Mutating a nanobody against a DUF4288 domain-containing protein

The target is a DUF4288 domain-containing protein, with the sequence: MAYYLVKAKAVPDKLDELKERLDEGEIYPMRPFGTALDYSLKNARQGEDGWIVWEEEDYCRPPLAMERAAVLDNYFTDLSVERVEEGEGWQQIKALPPLWKTQ

The starting binder is a nanobody, numbered sequentially rather than by an antibody scheme: DVQLVESGGGLVQPGGSLRLSCAASGFTLSDYVMGWFRQAPGKEREFIGAIRWSDGKTYYAVSEKGRFTISRDNSKNTLYLQMNSLRPEDTAVYYCAAFLLRKSRNPSVKSDYWGQGTLVTVSS

Folding the sequences together gives this model.
Amino acid sequence: MAYYLVKAKAVPDKLDELKERLDEGEIYPMRPFGTALDYSLKNARQGEDGWIVWEEEDYCRPPLAMERAAVLDNYFTDLSVERVEEGEGWQQIKALPPLWKTQ
Amino acid sequence: DVQLVESGGGLVQPGGSLRLSCAASGFTLSDYVMGWFRQAPGKEREFIGAIRWSDGKTYYAVSEKGRFTISRDNSKNTLYLQMNSLRPEDTAVYYCAAFLLRKSRNPSVKSDYWGQGTLVTVSS
């Protein structure tokens, strides 16, 4: 089990669809990664210059390959990862604004 | 009913080859990415690779080092895994899965589907 600080740019015009899928619970049941990915994307932070950041628990090798194939590459570009200890990525980004507005 | 059924597993000698199939029924795969996974006893399920059905873009786990090839036959709704240069550490139950790529308007459509698995044993 490994944890990564993830950094990526959103595909323009796709974020509304991603929000709907998260709200409707479409990602949560995707095994084995869905519960972790659902949490991470719902709590993602907006960084500088259009970057979006979150911490991801990784269930597969290489890091996030399965999540990218199933979900992330449809919504993000320029995705990169940095290995962290559990929770350290969230601590690094906690001062950044949330990606999603509360409804 | 929607089903994914793996076949083609069995006993094979080290250095051998095996082709796994995953037949999909009861849904249209163009909205899915399909993947192969394996799980050896006592280990976490391991990603092997995937193919996006609509355009054939493939993804592979780095650990496979080019030994495995994923393909599809759109006319048969079937996913394949060609495994070459098999080693004893490739012994596992192999699963196929389908993951929904985009929002579905049909609430009966699940976000993922999994097959029951097919056993591959690599032993001399």

All structures and binding effects described here are computed, and none has been measured.

The first trial puts aspartate in place of Lys103 in the binder's CDR3 loop, and predicted binding is reduced. The lysine lies against the target's Glu20 and Arg21 and forms a salt bridge with its Glu24. The variant cannot be placed reliably on the target, but a carboxylate among these glutamates would plausibly be repelled. The starting design remains the baseline.

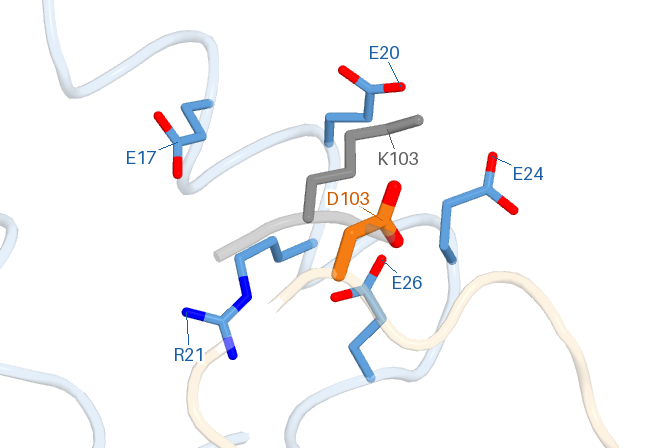
Aspartate (orange) in place of Lys103 (gray), with the target's Glu20, Arg21 and Glu24 among the residues in blue. Dashes in these pictures mark polar contacts in a single prediction; the text follows the consensus of the predictions, so the two can differ.

With aspartate in place of Phe99, also in CDR3, the modelled grip loosens. The phenyl ring rests against Met30, Phe33 and Ala70 of the target. No dependable bound structure emerges for the variant, though burying a charge in this hydrophobic patch is probably costly.

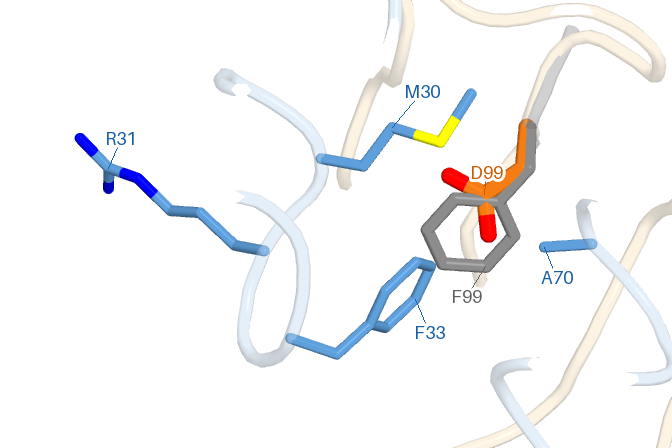
Aspartate in place of Phe99, laid onto the baseline pose beside the target's Met30, Phe33 and Ala70.

Given arginine in place of Ser111 in CDR3, the nanobody is expected to bind less readily. The serine hydrogen-bonds to the backbone of the target's Glu26 and fits against that residue and Met30. The arginine's position is uncertain, but it may be too long for this close approach.

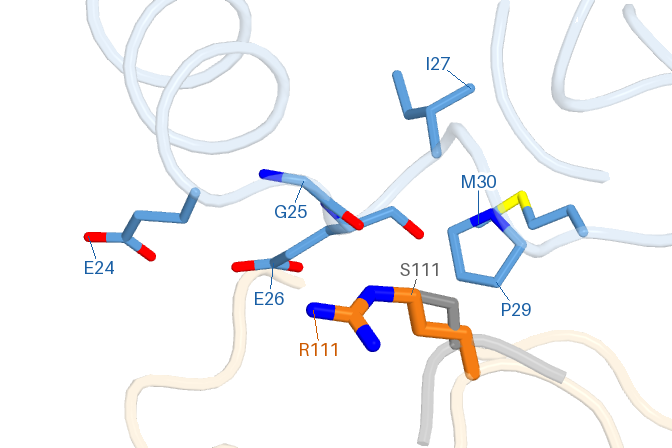
Arginine in place of Ser111, near the target's Glu26, Pro29 and Met30.

For asparagine in place of Lys103 together with methionine in place of Asp112, both in CDR3, the prediction is worse. In the baseline, Lys103 pairs with the target's Glu24, while Asp112 touches its Met30 and hydrogen-bonds to its Arg31 backbone. The variant's contacts are unresolved, and neither mutation can be blamed alone.

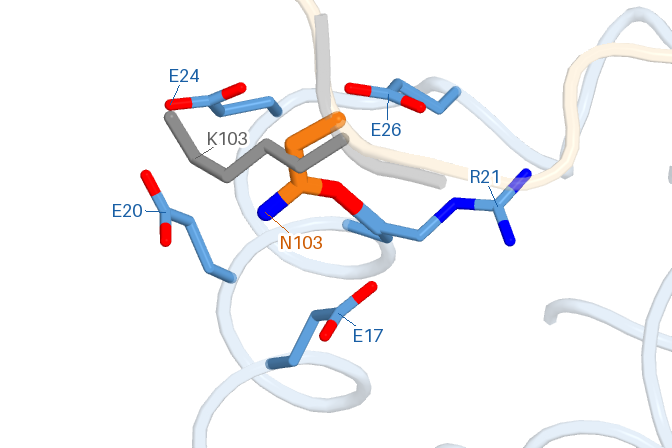
Asparagine in place of Lys103, near the target's Glu20, Arg21 and Glu24.

Asparagine in place of Phe99 yields a binder predicted to be looser. No convincing arrangement replaces the ring's contacts with the target's Met30, Phe33 and Ala70. Since a neutral amide fares badly, as aspartate does, the loss of hydrophobic surface seems a better common explanation than charge.

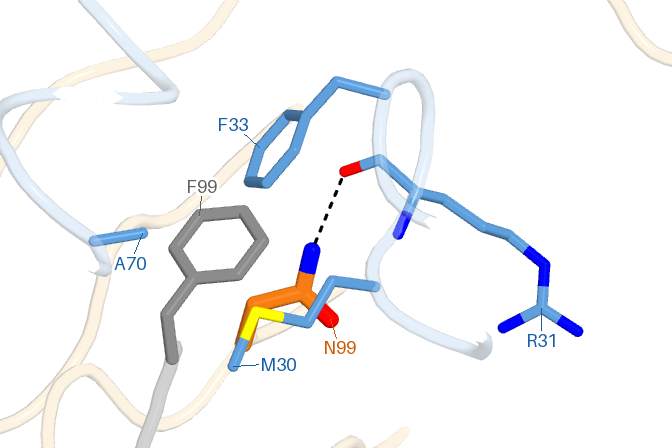
Asparagine in place of Phe99, with the target's Met30, Phe33 and Ala70.

With serine in place of Lys103, computed binding improves. The salt bridge to the target's Glu24 disappears, and the serine only grazes its Glu17, Glu20, Arg21 and Glu26. The ion pair is evidently dispensable, and a small neutral residue may sit more easily on this charged surface than lysine or aspartate. This variant becomes the baseline.

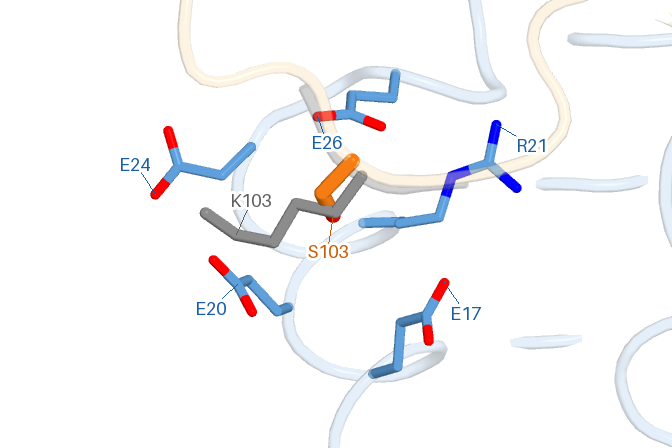
Serine in place of Lys103, with the target's Glu17, Glu20, Arg21, Glu24 and Glu26.

When leucine stands in place of Ser111, the predicted grip loosens greatly. Leucine has no hydroxyl to offer the target's Glu26 backbone, and the variant finds no well-defined position. Taken with the arginine result, this suggests that the site suits a small polar side chain.

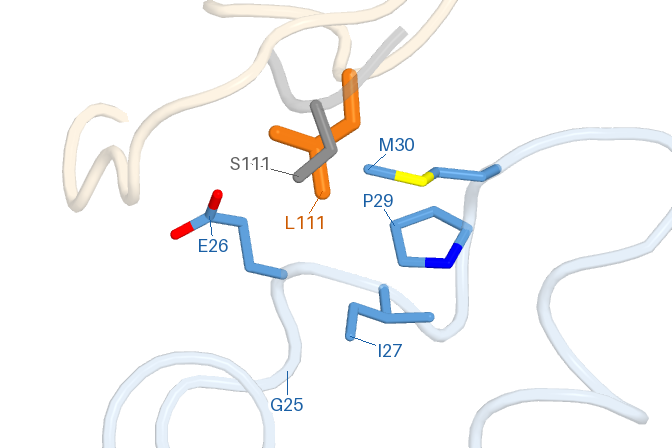
Leucine in place of Ser111, beside the target's Glu26, Pro29 and Met30.

Carrying leucine in place of Phe99, the nanobody is predicted to bind less readily. Whether leucine reaches the target's Met30, Phe33 and Ala70 is unclear, as the modelled complex is unreliable. Hydrophobicity alone appears insufficient, and the ring's size and flat shape probably matter too.

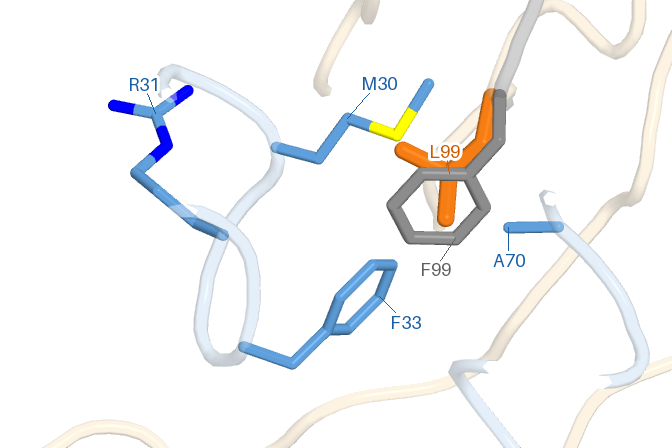
Leucine in place of Phe99, near the target's Met30, Phe33 and Ala70.

For threonine in place of Leu101 with valine in place of Asp112, both in CDR3, the computed verdict is far better. Threonine keeps the leucine's backbone hydrogen bonds to the target's Arg21 and Asn74. Valine gives up the hydrogen bond and salt bridge that the baseline's aspartate makes with the target's Arg31, and lies against Pro29 as well as Met30, a nonpolar pair that plausibly suits it.

Elsewhere, the binder's Lys57 gains a salt bridge to the target's Asp73, and the binder's Tyr59 hydrogen-bonds to that aspartate and meets the target's Arg68. The binder's Ser111 loses touch with Met30. The gain cannot be divided between the two mutations, and both enter the baseline.

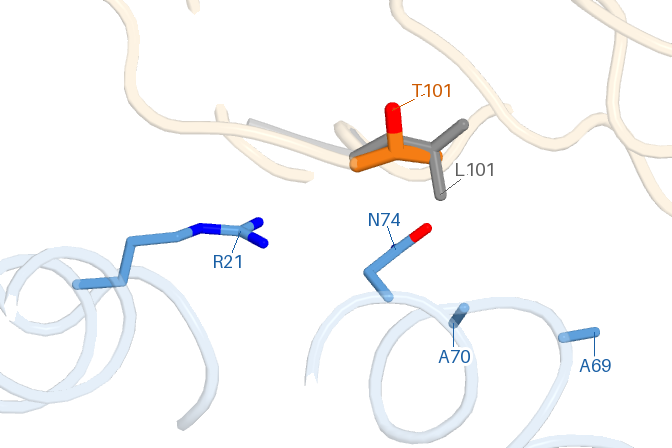
Threonine in place of Leu101, with the target's Arg21, Ala70 and Asn74.

Alanine in place of Val33 in CDR1 yields a binder modelled as tighter. Valine presses against the target's Ala69, whereas alanine only brushes Ala69 and Ala70, and the binder's Arg52 gains a hydrogen bond to the target's Asp73 backbone. Less bulk may let the neighbouring loop settle against this helix. The alanine is carried forward.

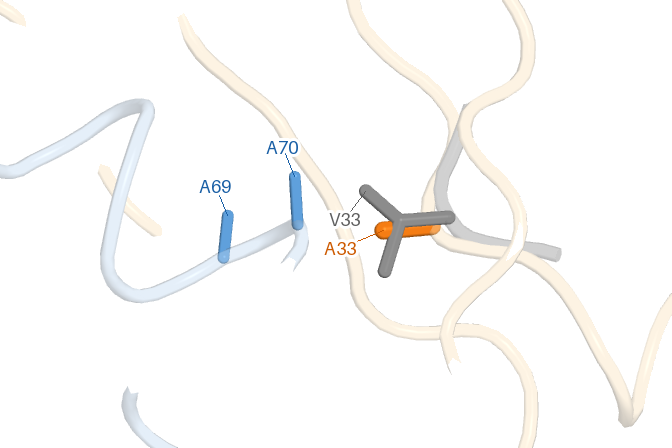
Alanine in place of Val33, beside the target's Ala69 and Ala70.

Predicted binding is sharply reduced with tyrosine in place of Lys57 in CDR2. The lysine forms a salt bridge with the target's Asp73, despite the like charge of Arg68 nearby, while tyrosine instead leans on the target's Ala65. The binder's Arg52 trades its hydrogen bond to the Asp73 backbone for a salt bridge, which apparently does not compensate for the lysine's loss.

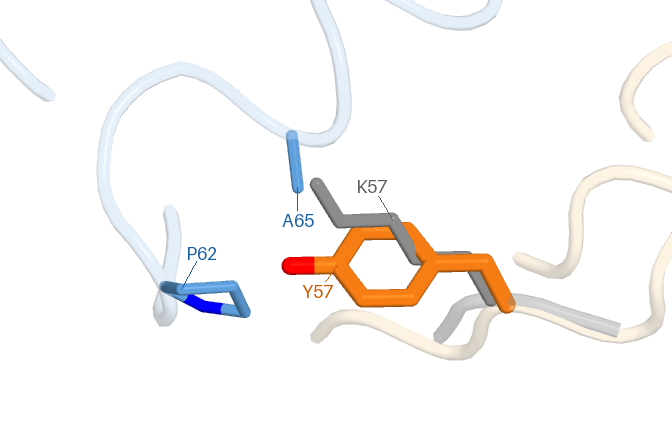
Tyrosine in place of Lys57, with the baseline laid onto the new pose near the target's Pro62 and Ala65.

With lysine in place of Ala50 in CDR2, the computed grip slackens considerably. Alanine scarcely reaches the target's Ala69, whereas lysine contacts it and forms a salt bridge with Asp73. However, the binder shifts: its framework Phe47 loses the target's Cys60 and Met66, and its Arg52 loses the bond to Asp73. The binder's Phe37 and Glu44 pick up Cys60, but Glu44 also nears the like-charged Asp58 of the target. The long side chain seems to gain its ion pair at the expense of the wider fit.

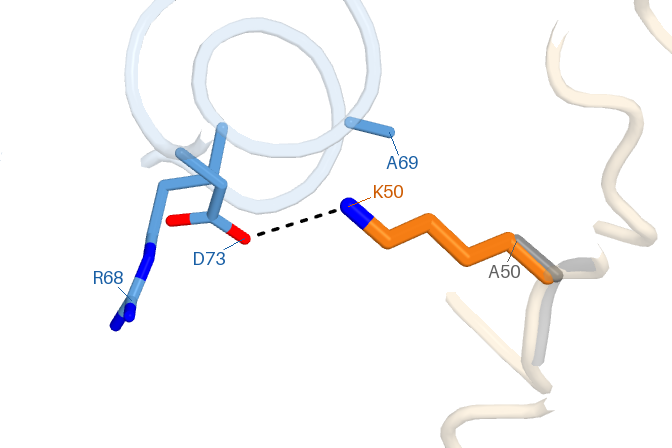
Lysine in place of Ala50, with the baseline laid onto the new pose beside the target's Arg68, Ala69 and Asp73.

Given asparagine in place of Arg52 in CDR2, the nanobody is expected to bind about as before. The hydrogen bond to the target's Asp73 backbone gives way to faint contact with Ala69 and Asn74. That bond thus seems to contribute little, and is unlikely to explain the benefit of the binder's Ala33 by itself. The baseline keeps arginine.

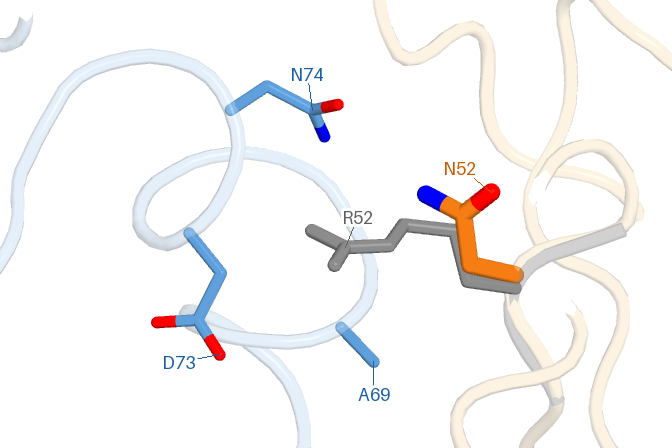
Asparagine in place of Arg52, with the target's Ala69, Asp73 and Asn74.

For proline in place of Ala50 with isoleucine in place of Val112, the prediction is far worse. In the baseline, the alanine skims the target's Ala69 and the valine covers its Pro29 and Met30, but the variant has no trustworthy placement. Proline could distort the backbone, or isoleucine could crowd its site, and the trial cannot separate the two.

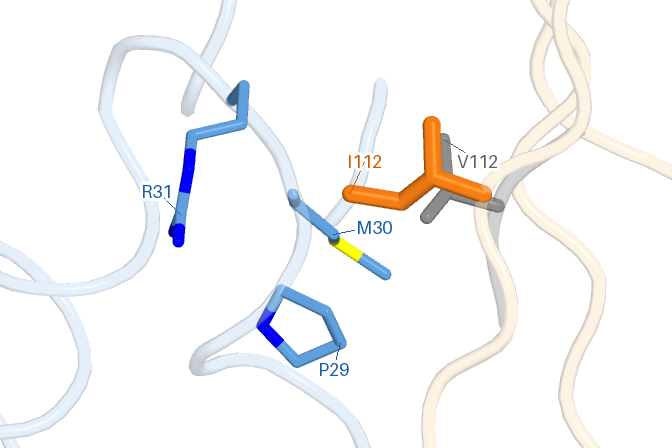
Isoleucine in place of Val112, laid onto the baseline pose near the target's Pro29, Met30 and Arg31.

Phenylalanine in place of Ala33 in CDR1, with tyrosine in place of Leu100 in CDR3, yields a binder predicted to be much looser. The alanine lightly touches the target's Ala69 and Ala70, and the leucine's backbone hydrogen-bonds to its Arg21. The new contacts are uncertain. Crowding at binder position 33 would agree with the preference for alanine over valine, but the tyrosine may also be responsible.

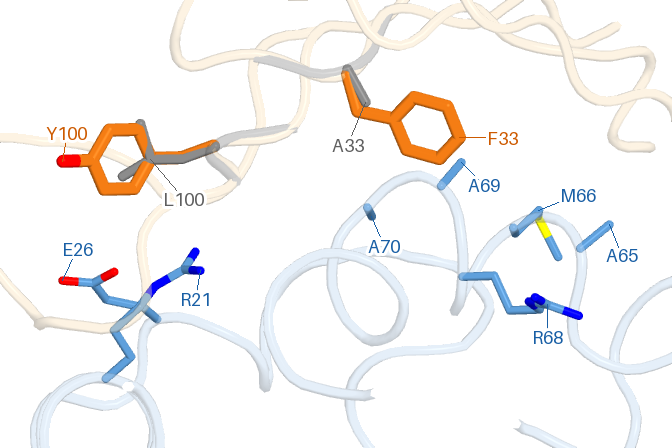
Phenylalanine in place of Ala33 and tyrosine in place of Leu100, laid onto the baseline pose with the target's Arg21, Glu26, Ala69 and Ala70.

Computed binding falls steeply with tyrosine in place of Phe99 and glutamate in place of Arg102, both in CDR3. Tyrosine retains the contacts with the target's Met30, Phe33 and Ala70 and adds a hydrogen bond to its Arg31 backbone. The arginine only skirts the target's Glu17, Arg21 and Tyr75, whereas glutamate brings a like charge close to Glu17. The binder's Arg52 also loses its bond to the target's Asp73. Repulsion is a plausible cause, although a cost from the added hydroxyl cannot be excluded.

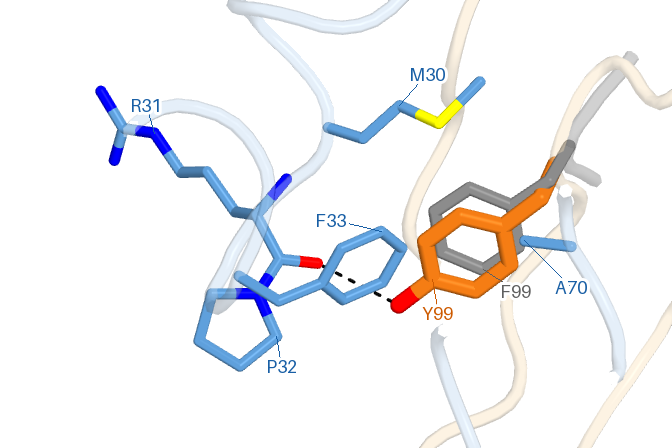
Tyrosine in place of Phe99, with the target's Met30, Arg31, Phe33 and Ala70.

The best design carries alanine in place of Val33, threonine in place of Leu101, serine in place of Lys103 and valine in place of Asp112. It is predicted to bind far better than the starting nanobody, with moderate confidence in the modelled interface. Its sequence is: DVQLVESGGGLVQPGGSLRLSCAASGFTLSDYAMGWFRQAPGKEREFIGAIRWSDGKTYYAVSEKGRFTISRDNSKNTLYLQMNSLRPEDTAVYYCAAFLTRSSRNPSVKSVYWGQGTLVTVSS

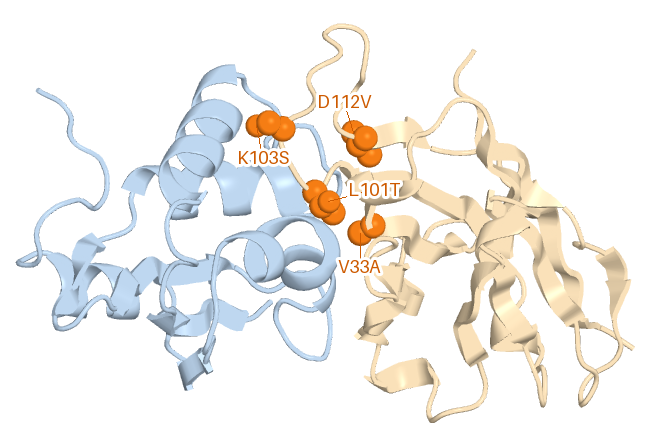
The whole final complex, with the target in pale blue, the binder in pale orange and the mutated side chains as orange spheres.

Against this target, the predictions favor a binder that keeps phenylalanine at position 99, on the target's Met30, Phe33 and Ala70. In the best model, the binder's framework Phe37 and Phe47 cover the target's Met66, and its Val62 meets the target's Arg61 and Pro62, though these three binder positions are untested. The target's Asp73 takes a salt bridge from the binder's Lys57 and a hydrogen bond from its Tyr59, while the backbone at binder positions 100 and 101 holds the target's Arg21.

Around these contacts, the predictions favor compact binder side chains: alanine at 33 and 50, serine at 103 and 111, and threonine at 101 together with valine at 112. Position 52 accepts arginine or asparagine. They disfavor bulk at 111, lysine at 50, tyrosine at 57, loss of the ring at 99, and acidic residues facing the target's glutamates at 103 and possibly 102.